# Mutating a minibinder against a Lachnospiraceae helix-turn-helix protein

The target is a helix-turn-helix domain-containing protein from Lachnospiraceae.

Target sequence: MYVYNHINEFHNTEELCQWLKDLCHLLCRKLDSSMNDYHQKLCELVISYINEHYTDNTLCLNDIAASTNVSPAYLSALFKKNQGISLSDFITSQRISAAARYLTTTTMSLKEISLKCGYANQYYFSTSFKKKMGITPSAYREQHT

Starting binder: SQGERAKSHKRRVKELIKEIDETLENIKAFKEELEKQKGNKIARKLIEEIIEIEEILTPIREILSKFLNFLN

The predicted pose of the binder on its target:
């Protein structure tokens, strides 16, 4: 008789509990997946924006947040949680990576490289490069050319 | 043992209620942030999906809570 009842297809309390557990887990996983997919897509947009604009020395959190239509505080927290490093550190990494390539593949002066990589002046560039790479830009060029 | 089986079911129901509550709380914060993004079609679609799932989970949570009270 239980099999003939649409709503009462369960034979006992244990079967009903298992069905509810499975349904709740499926729905919770679906929500988590949707949230994680959104967060991943948002971080991908941020990374793309930074890769296009890191050469601009006025690049700031407010510009990045506006480009993705989220609040600056939300974006900063999300990016660090999702990517494992701060937005500021990521921008620095892109700038220093580009600078390292210019140092080894061109004859550009340190002043020209600093401006091209989004630094306001050569002093700030040299300090940031040494902090990130462990040696000065001049030393890096000498060791790799 | 029936006593141990009943205690196992009671514990599993409590754990499931806790999982539902934690999920709904996390989603509330996420939905609030999505609502700030006026004109974002992706955010609007996600809000609709969240609402649909909340409408399923909330009654289930209430049924489980009443069932847990019955087991006491």
């Amino acid at each position: 008789m239980y099999v003939y009842n649409h709503i009462n297809e369960f034979h006992n309390t244990e079967e009903l509990c298992q069905w509810l557990k499975d349904l709740c887990h499926l729905l919770c996983r679906k929500l988590d997946s949707s949230m994680n997919d959104y967060h991943q897509k948002l971080c991908e947009l941020v990374i793309s924006y930074i890769n296009e604009h890191y050469t601009d020395n006025t690049l700031c959190l407010n510009d990045i947040a506006a480009s993705t239509n989220v609040s600056p505080a939300y974006l900063s927290a999300l990016f660090k949680k999702n990517q494992g490093i701060s937005l500021s550190d990521f921008i620095t990494s892109q700038r220093i990576s580009a600078a390292a390539r210019y140092l080894t593949t061109t004859t550009m002066s340190l002043k020209e490289i600093s401006l091209k990589c989004g630094y306001a002046n050569q002093y700030y560039f040299s300090t940031s490069f040494k902090k990130k790479m462990g040696i000065t830009p001049s030393a890096y060029r000498e060791q790799h050319t | 043992s029936q006593g141990e089986r009943a205690k196992s079911h009671k514990r599993r129901v409590k754990e499931l209620i806790k999982e539902i509550d934690e999920t709904l709380e996390n989603i509330k914060a996420f939905k609030e942030e999505l609502e700030k993004q006026k004109g974002n079609k992706i955010a609007r679609k996600l809000i609709e999906e969240i609402i649909e799932i909340e409408e399923i989970l909330t009654p289930i949570r209430e049924i489980l809570s009443k069932f847990l009270n019955f087991l006491n």

All structures and binding effects here come from computation, not experiment.

## 1. L46I

Binder L46, in helix 2, rests against target Y38. With isoleucine, the design ranks worse. No reliable binding arrangement emerges, perhaps because branching near the backbone fits poorly beside the aromatic ring. L46 stays.

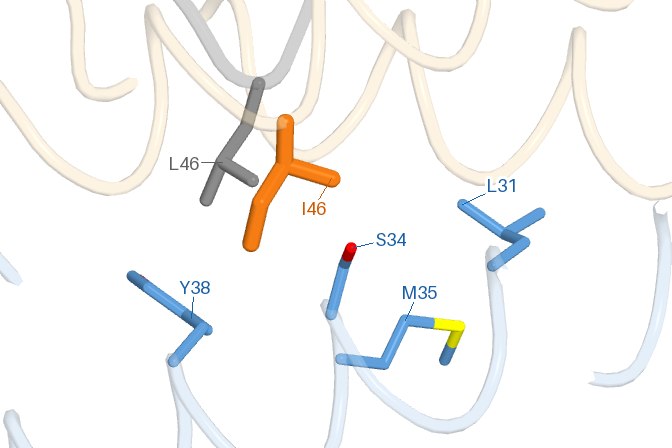
L46I near target S34, M35 and Y38, with the old side chain gray, the new one orange and target residues blue. Each close-up shows one of several predicted models, with close polar atoms joined by dashes; a bond that most other predictions lack is treated as absent in the text.

## 2. L16V

Binder L16, in helix 1, touches target K21 and C24. Valine comes out ahead in the prediction. It keeps both contacts, while binder I50 gains target L31, binder I60 loses target L23, and binder F67 leaves target T13 and C17. The smaller side chain may let the helices settle differently. L16V enters the working design.

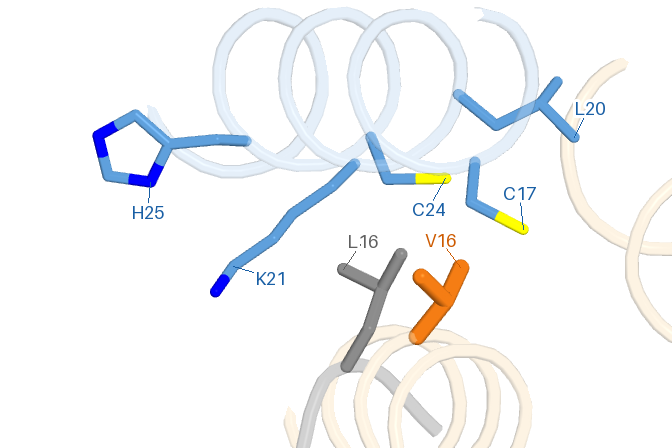
L16V beside target K21 and C24.

## 3. N40Y

Binder N40, in the loop between the helices, has no lasting target contact. Tyrosine is predicted to diminish binding. The binder's placement becomes uncertain, possibly because the turn favors asparagine's backbone geometry. N40 is retained.

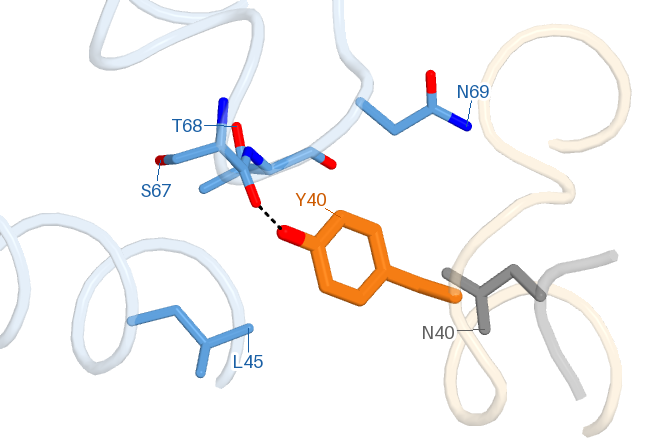
N40Y near target T68 and N69.

## 4. E33M

Binder E33, in helix 1, touches target V70 and Y74 and hydrogen-bonds to the side chain and backbone of target S71. The methionine design is inferior by the score. M33 keeps only Y74, and the binder shifts, its F30 leaving target Y38 and H39. Losing the polar anchor probably contributes, so E33 stays.

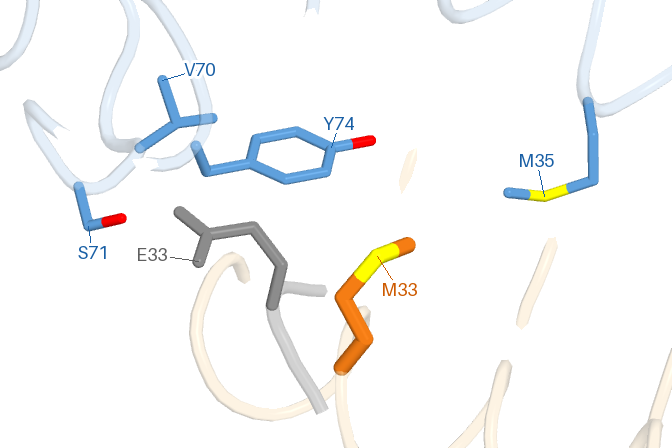
E33M with target V70, S71 and Y74.

## 5. E19D/T23V/E33R

In binder helix 1, E19 hydrogen-bonds to target H25 and touches C28, T23 meets target C28 and L31, and E33 holds target V70, S71 and Y74. The combination ranks far worse and is dropped. The complex can no longer be modelled reliably. A shortened acid, a lost hydroxyl and a reversed charge arrive together, so none can be blamed individually.

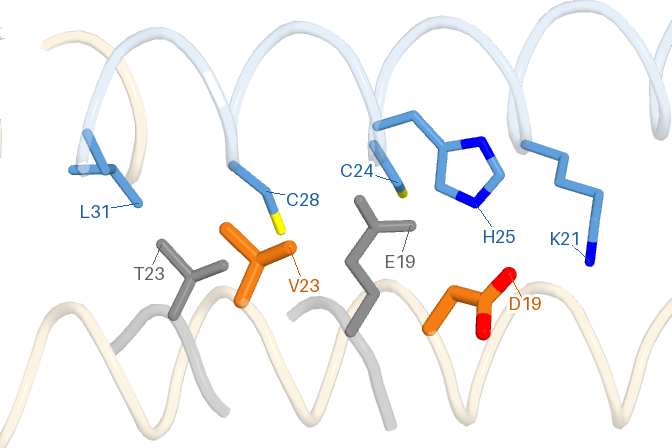
E19D and T23V facing target H25, C28 and L31.

## 6. T23M

This mutation lengthens binder T23, which sits against target C28 and L31. Methionine comes out behind in the prediction. No dependable docking is found. Threonine's compact shape or its hydroxyl may matter here, and the working design keeps it.

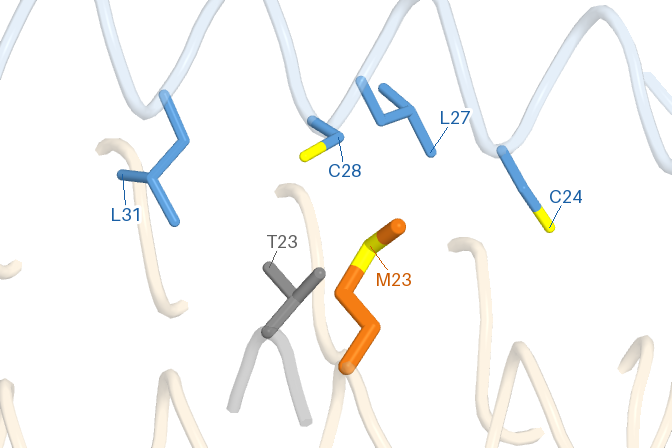
T23M near target C28 and L31.

## 7. S8P

Binder S8, early in helix 1, makes no consistent target contact. Proline leaves the ranking about level. It also stays clear of the target, although binder I63 now reaches target Y4. Proline usually disrupts helices, but may cost little this near the end. It is not adopted.

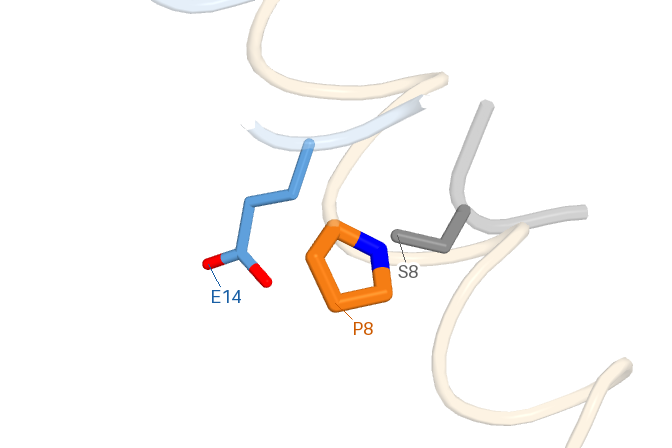
S8P with target E14.

## 8. F30Y

Binder F30, in helix 1, lies against target M35, Y38 and H39. Tyrosine is predicted to boost binding greatly. The binder shifts, and Y30 touches target L31, D32 and M35 and hydrogen-bonds to D32. Binder R12 gains target C17 and binder V16 gains target C17 and L20, while binder I20 loses target C24 and binder E33 loses target V70 and the S71 backbone.

The likely advantage is a ring that covers hydrophobic surface while offering a donor to the aspartate. The new R12 and V16 contacts also appear with E33M, so they seem insufficient alone. F30Y joins the working design.

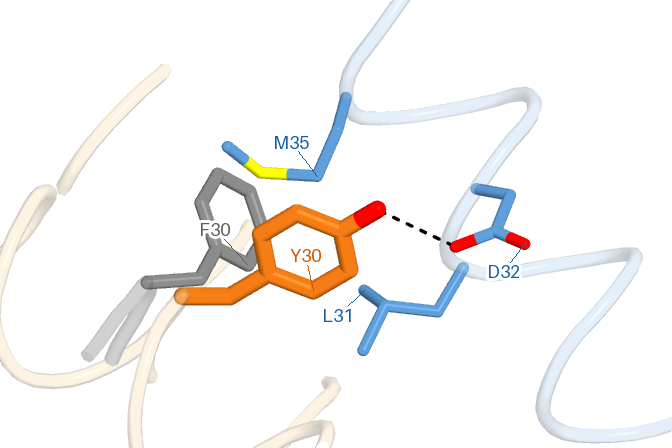
F30Y with target L31, D32 and M35, the old binder superimposed on the new pose.

## 9. L34I

Binder L34, late in helix 1, contacts target M35 and Y38. Its isomer ranks worse. I34 keeps both partners, but binder Y30 loses its packing against target D32 and binder I53 loses target L31. Similar losses occur in other designs without penalty, so the contacts explain little. Isoleucine's shape may fit less well, and L34 remains.

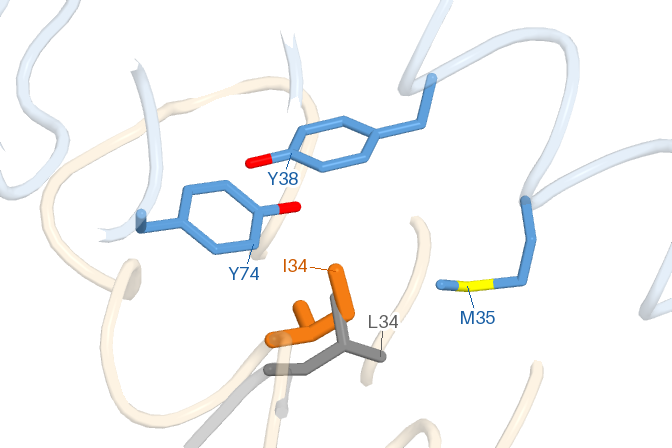
L34I against target M35 and Y38.

## 10. Y30H

Binder Y30 covers target L31, D32 and M35 and hydrogen-bonds to D32. Histidine is about equal by the score. H30 preserves that bond and the L31 and M35 contacts, supporting the idea that a ring with a donor is what counts. The working design keeps Y30.

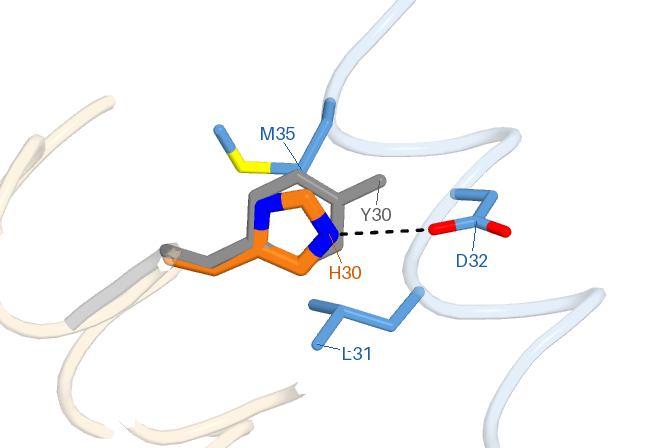
Y30H among target L31, D32 and M35.

## 11. E19I

Binder E19 now touches target K21, C24 and H25, hydrogen-bonding to H25. Predicted binding hardly changes with isoleucine. I19 retains K21 and C24 but gives up H25, suggesting that the bond is dispensable or that nonpolar contact compensates. E19 stays.

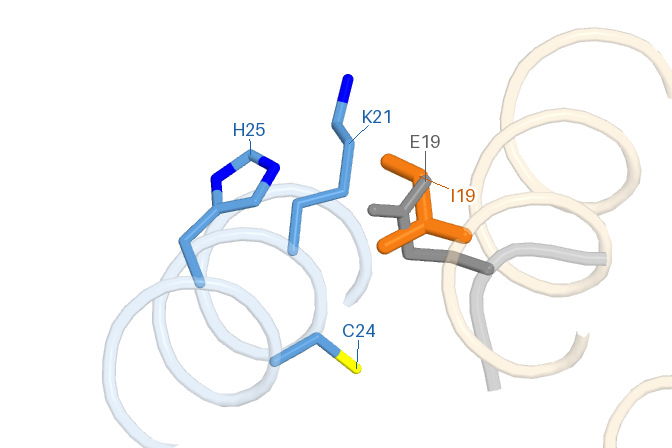
E19I beside target K21, C24 and H25.

## 12. G39I

Binder G39, in the loop, only grazes target N69. The isoleucine design ranks about the same. Both I39 and binder N40 settle against N69, but this extra contact at the edge apparently adds little. The mutation is set aside.

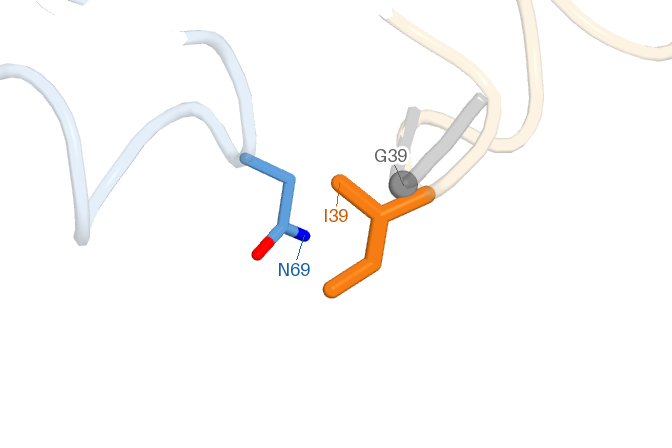
G39I next to target N69.

## 13. P59G

Binder P59, in helix 2, has no persistent target partner. Glycine comes out even in the prediction and makes no steady contact either. Elsewhere, binder E49 gains a salt bridge to target K30 and binder I53 loses target L31. Swapping one poor helix former for another may change little, and P59 remains.

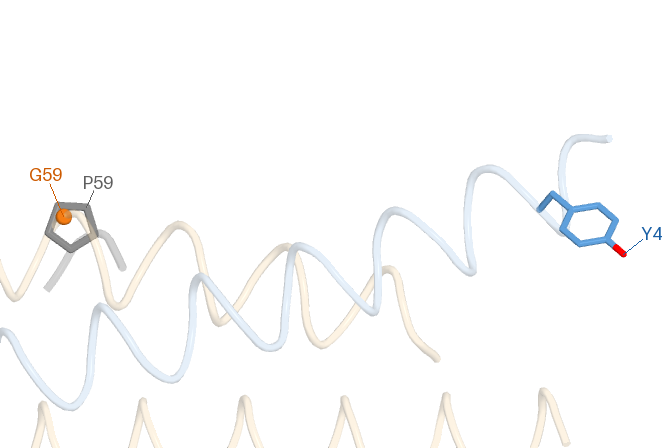
P59G with target Y4.

## 14. E19R/A43L/E49K

Binder E19 contacts target K21, C24 and H25. In binder helix 2, A43 touches target Y38, and E49 brushes target L31 and S34. The triple mutant is far inferior by the score. R19 keeps only C24, L43 scarcely reaches Y38, and K49 hydrogen-bonds to S34. The loop's backbone-directed bonds, binder Q37 to target S71 and binder N40 to target T68, are lost, though Q37 finds target Y38 and Y74.

New positive charges near target K21 and K30 could be unfavorable, as could bulk at position 43, but the effects cannot be separated. None is carried forward.

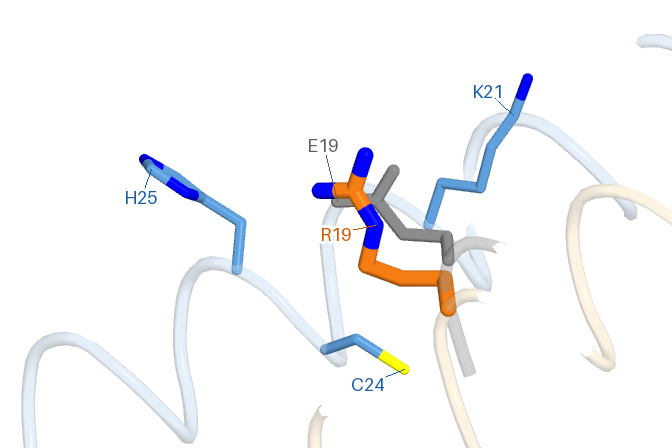
E19R facing target K21, C24 and H25.

## 15. Q37Y

Binder Q37, in the loop, touches target V70 and Y74 and hydrogen-bonds to the S71 backbone. Tyrosine is predicted to diminish binding. Y37 keeps V70 and Y74 but trades the backbone bond for one to the S71 side chain, and binder N40 loses V70. The ring may displace the loop, so Q37 stays.

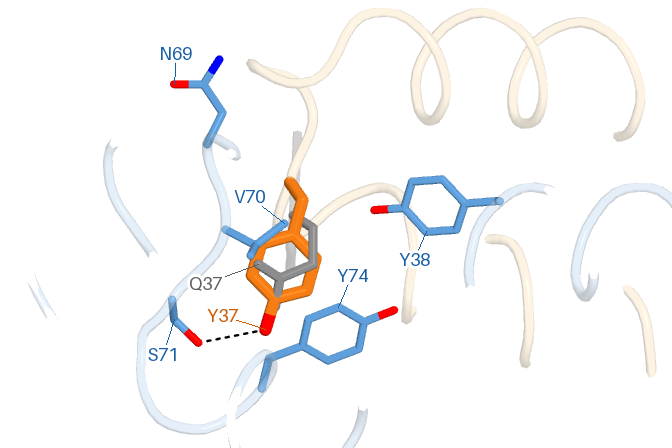
Q37Y against target V70, S71 and Y74.

## 16. Q2L/R5A/I42L

Binder Q2 and R5, at the start of helix 1, lack steady target contacts, while I42 in helix 2 touches target Y38. Together the mutations rank better. L2 and A5 brush target H6 and F10, respectively. L42 contacts target Y38 and K41, and binder N40 gains target N69. Leucine's wider contact is a plausible contributor, but no mutation is isolated. All three enter the working design.

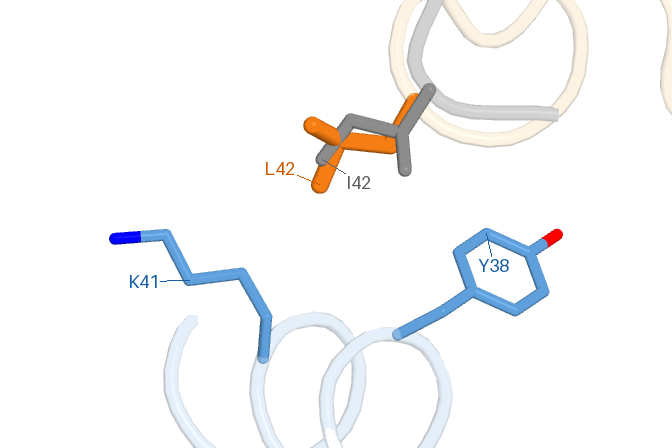
I42L with target Y38 and K41.

## The resulting design

The best design carries Q2L/R5A/L16V/F30Y/I42L. It ranks far better than the start, and its interface is predicted with confidence.

Final binder: SLGEAAKSHKRRVKEVIKEIDETLENIKAYKEELEKQKGNKLARKLIEEIIEIEEILTPIREILSKFLNFLN

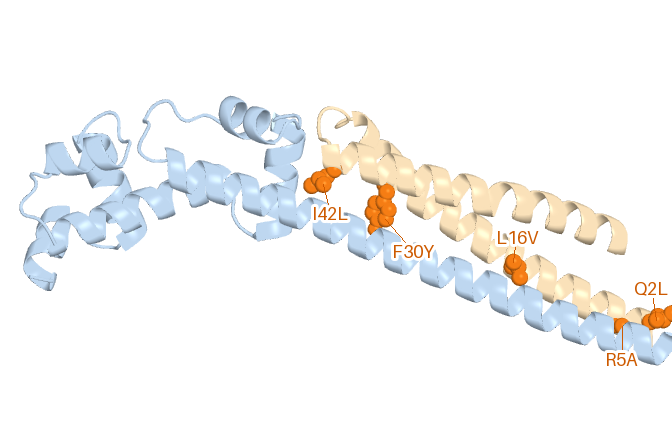
The final complex, with the target pale blue, the binder pale orange and side chains that differ from the start as orange spheres.

## What this target wants

The predictions favor a binder that covers the hydrophobic strip formed by target C17, L20, C24, L27, C28, L31, M35 and Y38. Binder position 30 offers the clearest gain, from a ring that can donate a hydrogen bond to target D32, either tyrosine or histidine. Compact side chains suit binder positions 16 and 23, where valine beats leucine and threonine beats methionine, respectively. Around target Y38, leucine is preferred to isoleucine at binder positions 34 and 46, and perhaps 42. Binder I27, I50, I53, L57 and I60 complete the modelled hydrophobic face but are untested.

Near target T68 to Y74, the predictions favor polar binder residues: E33 bonding to target H39 and Y74, and Q37 and N40 bonding to the target backbone. They disfavor methionine at 33 and tyrosine at 37 or 40. Both combinations that turn binder glutamates into basic residues fare badly, though other mutations accompany them. Binder positions 8, 19, 39 and 59 tolerate the single substitutions tried, without predicted gain.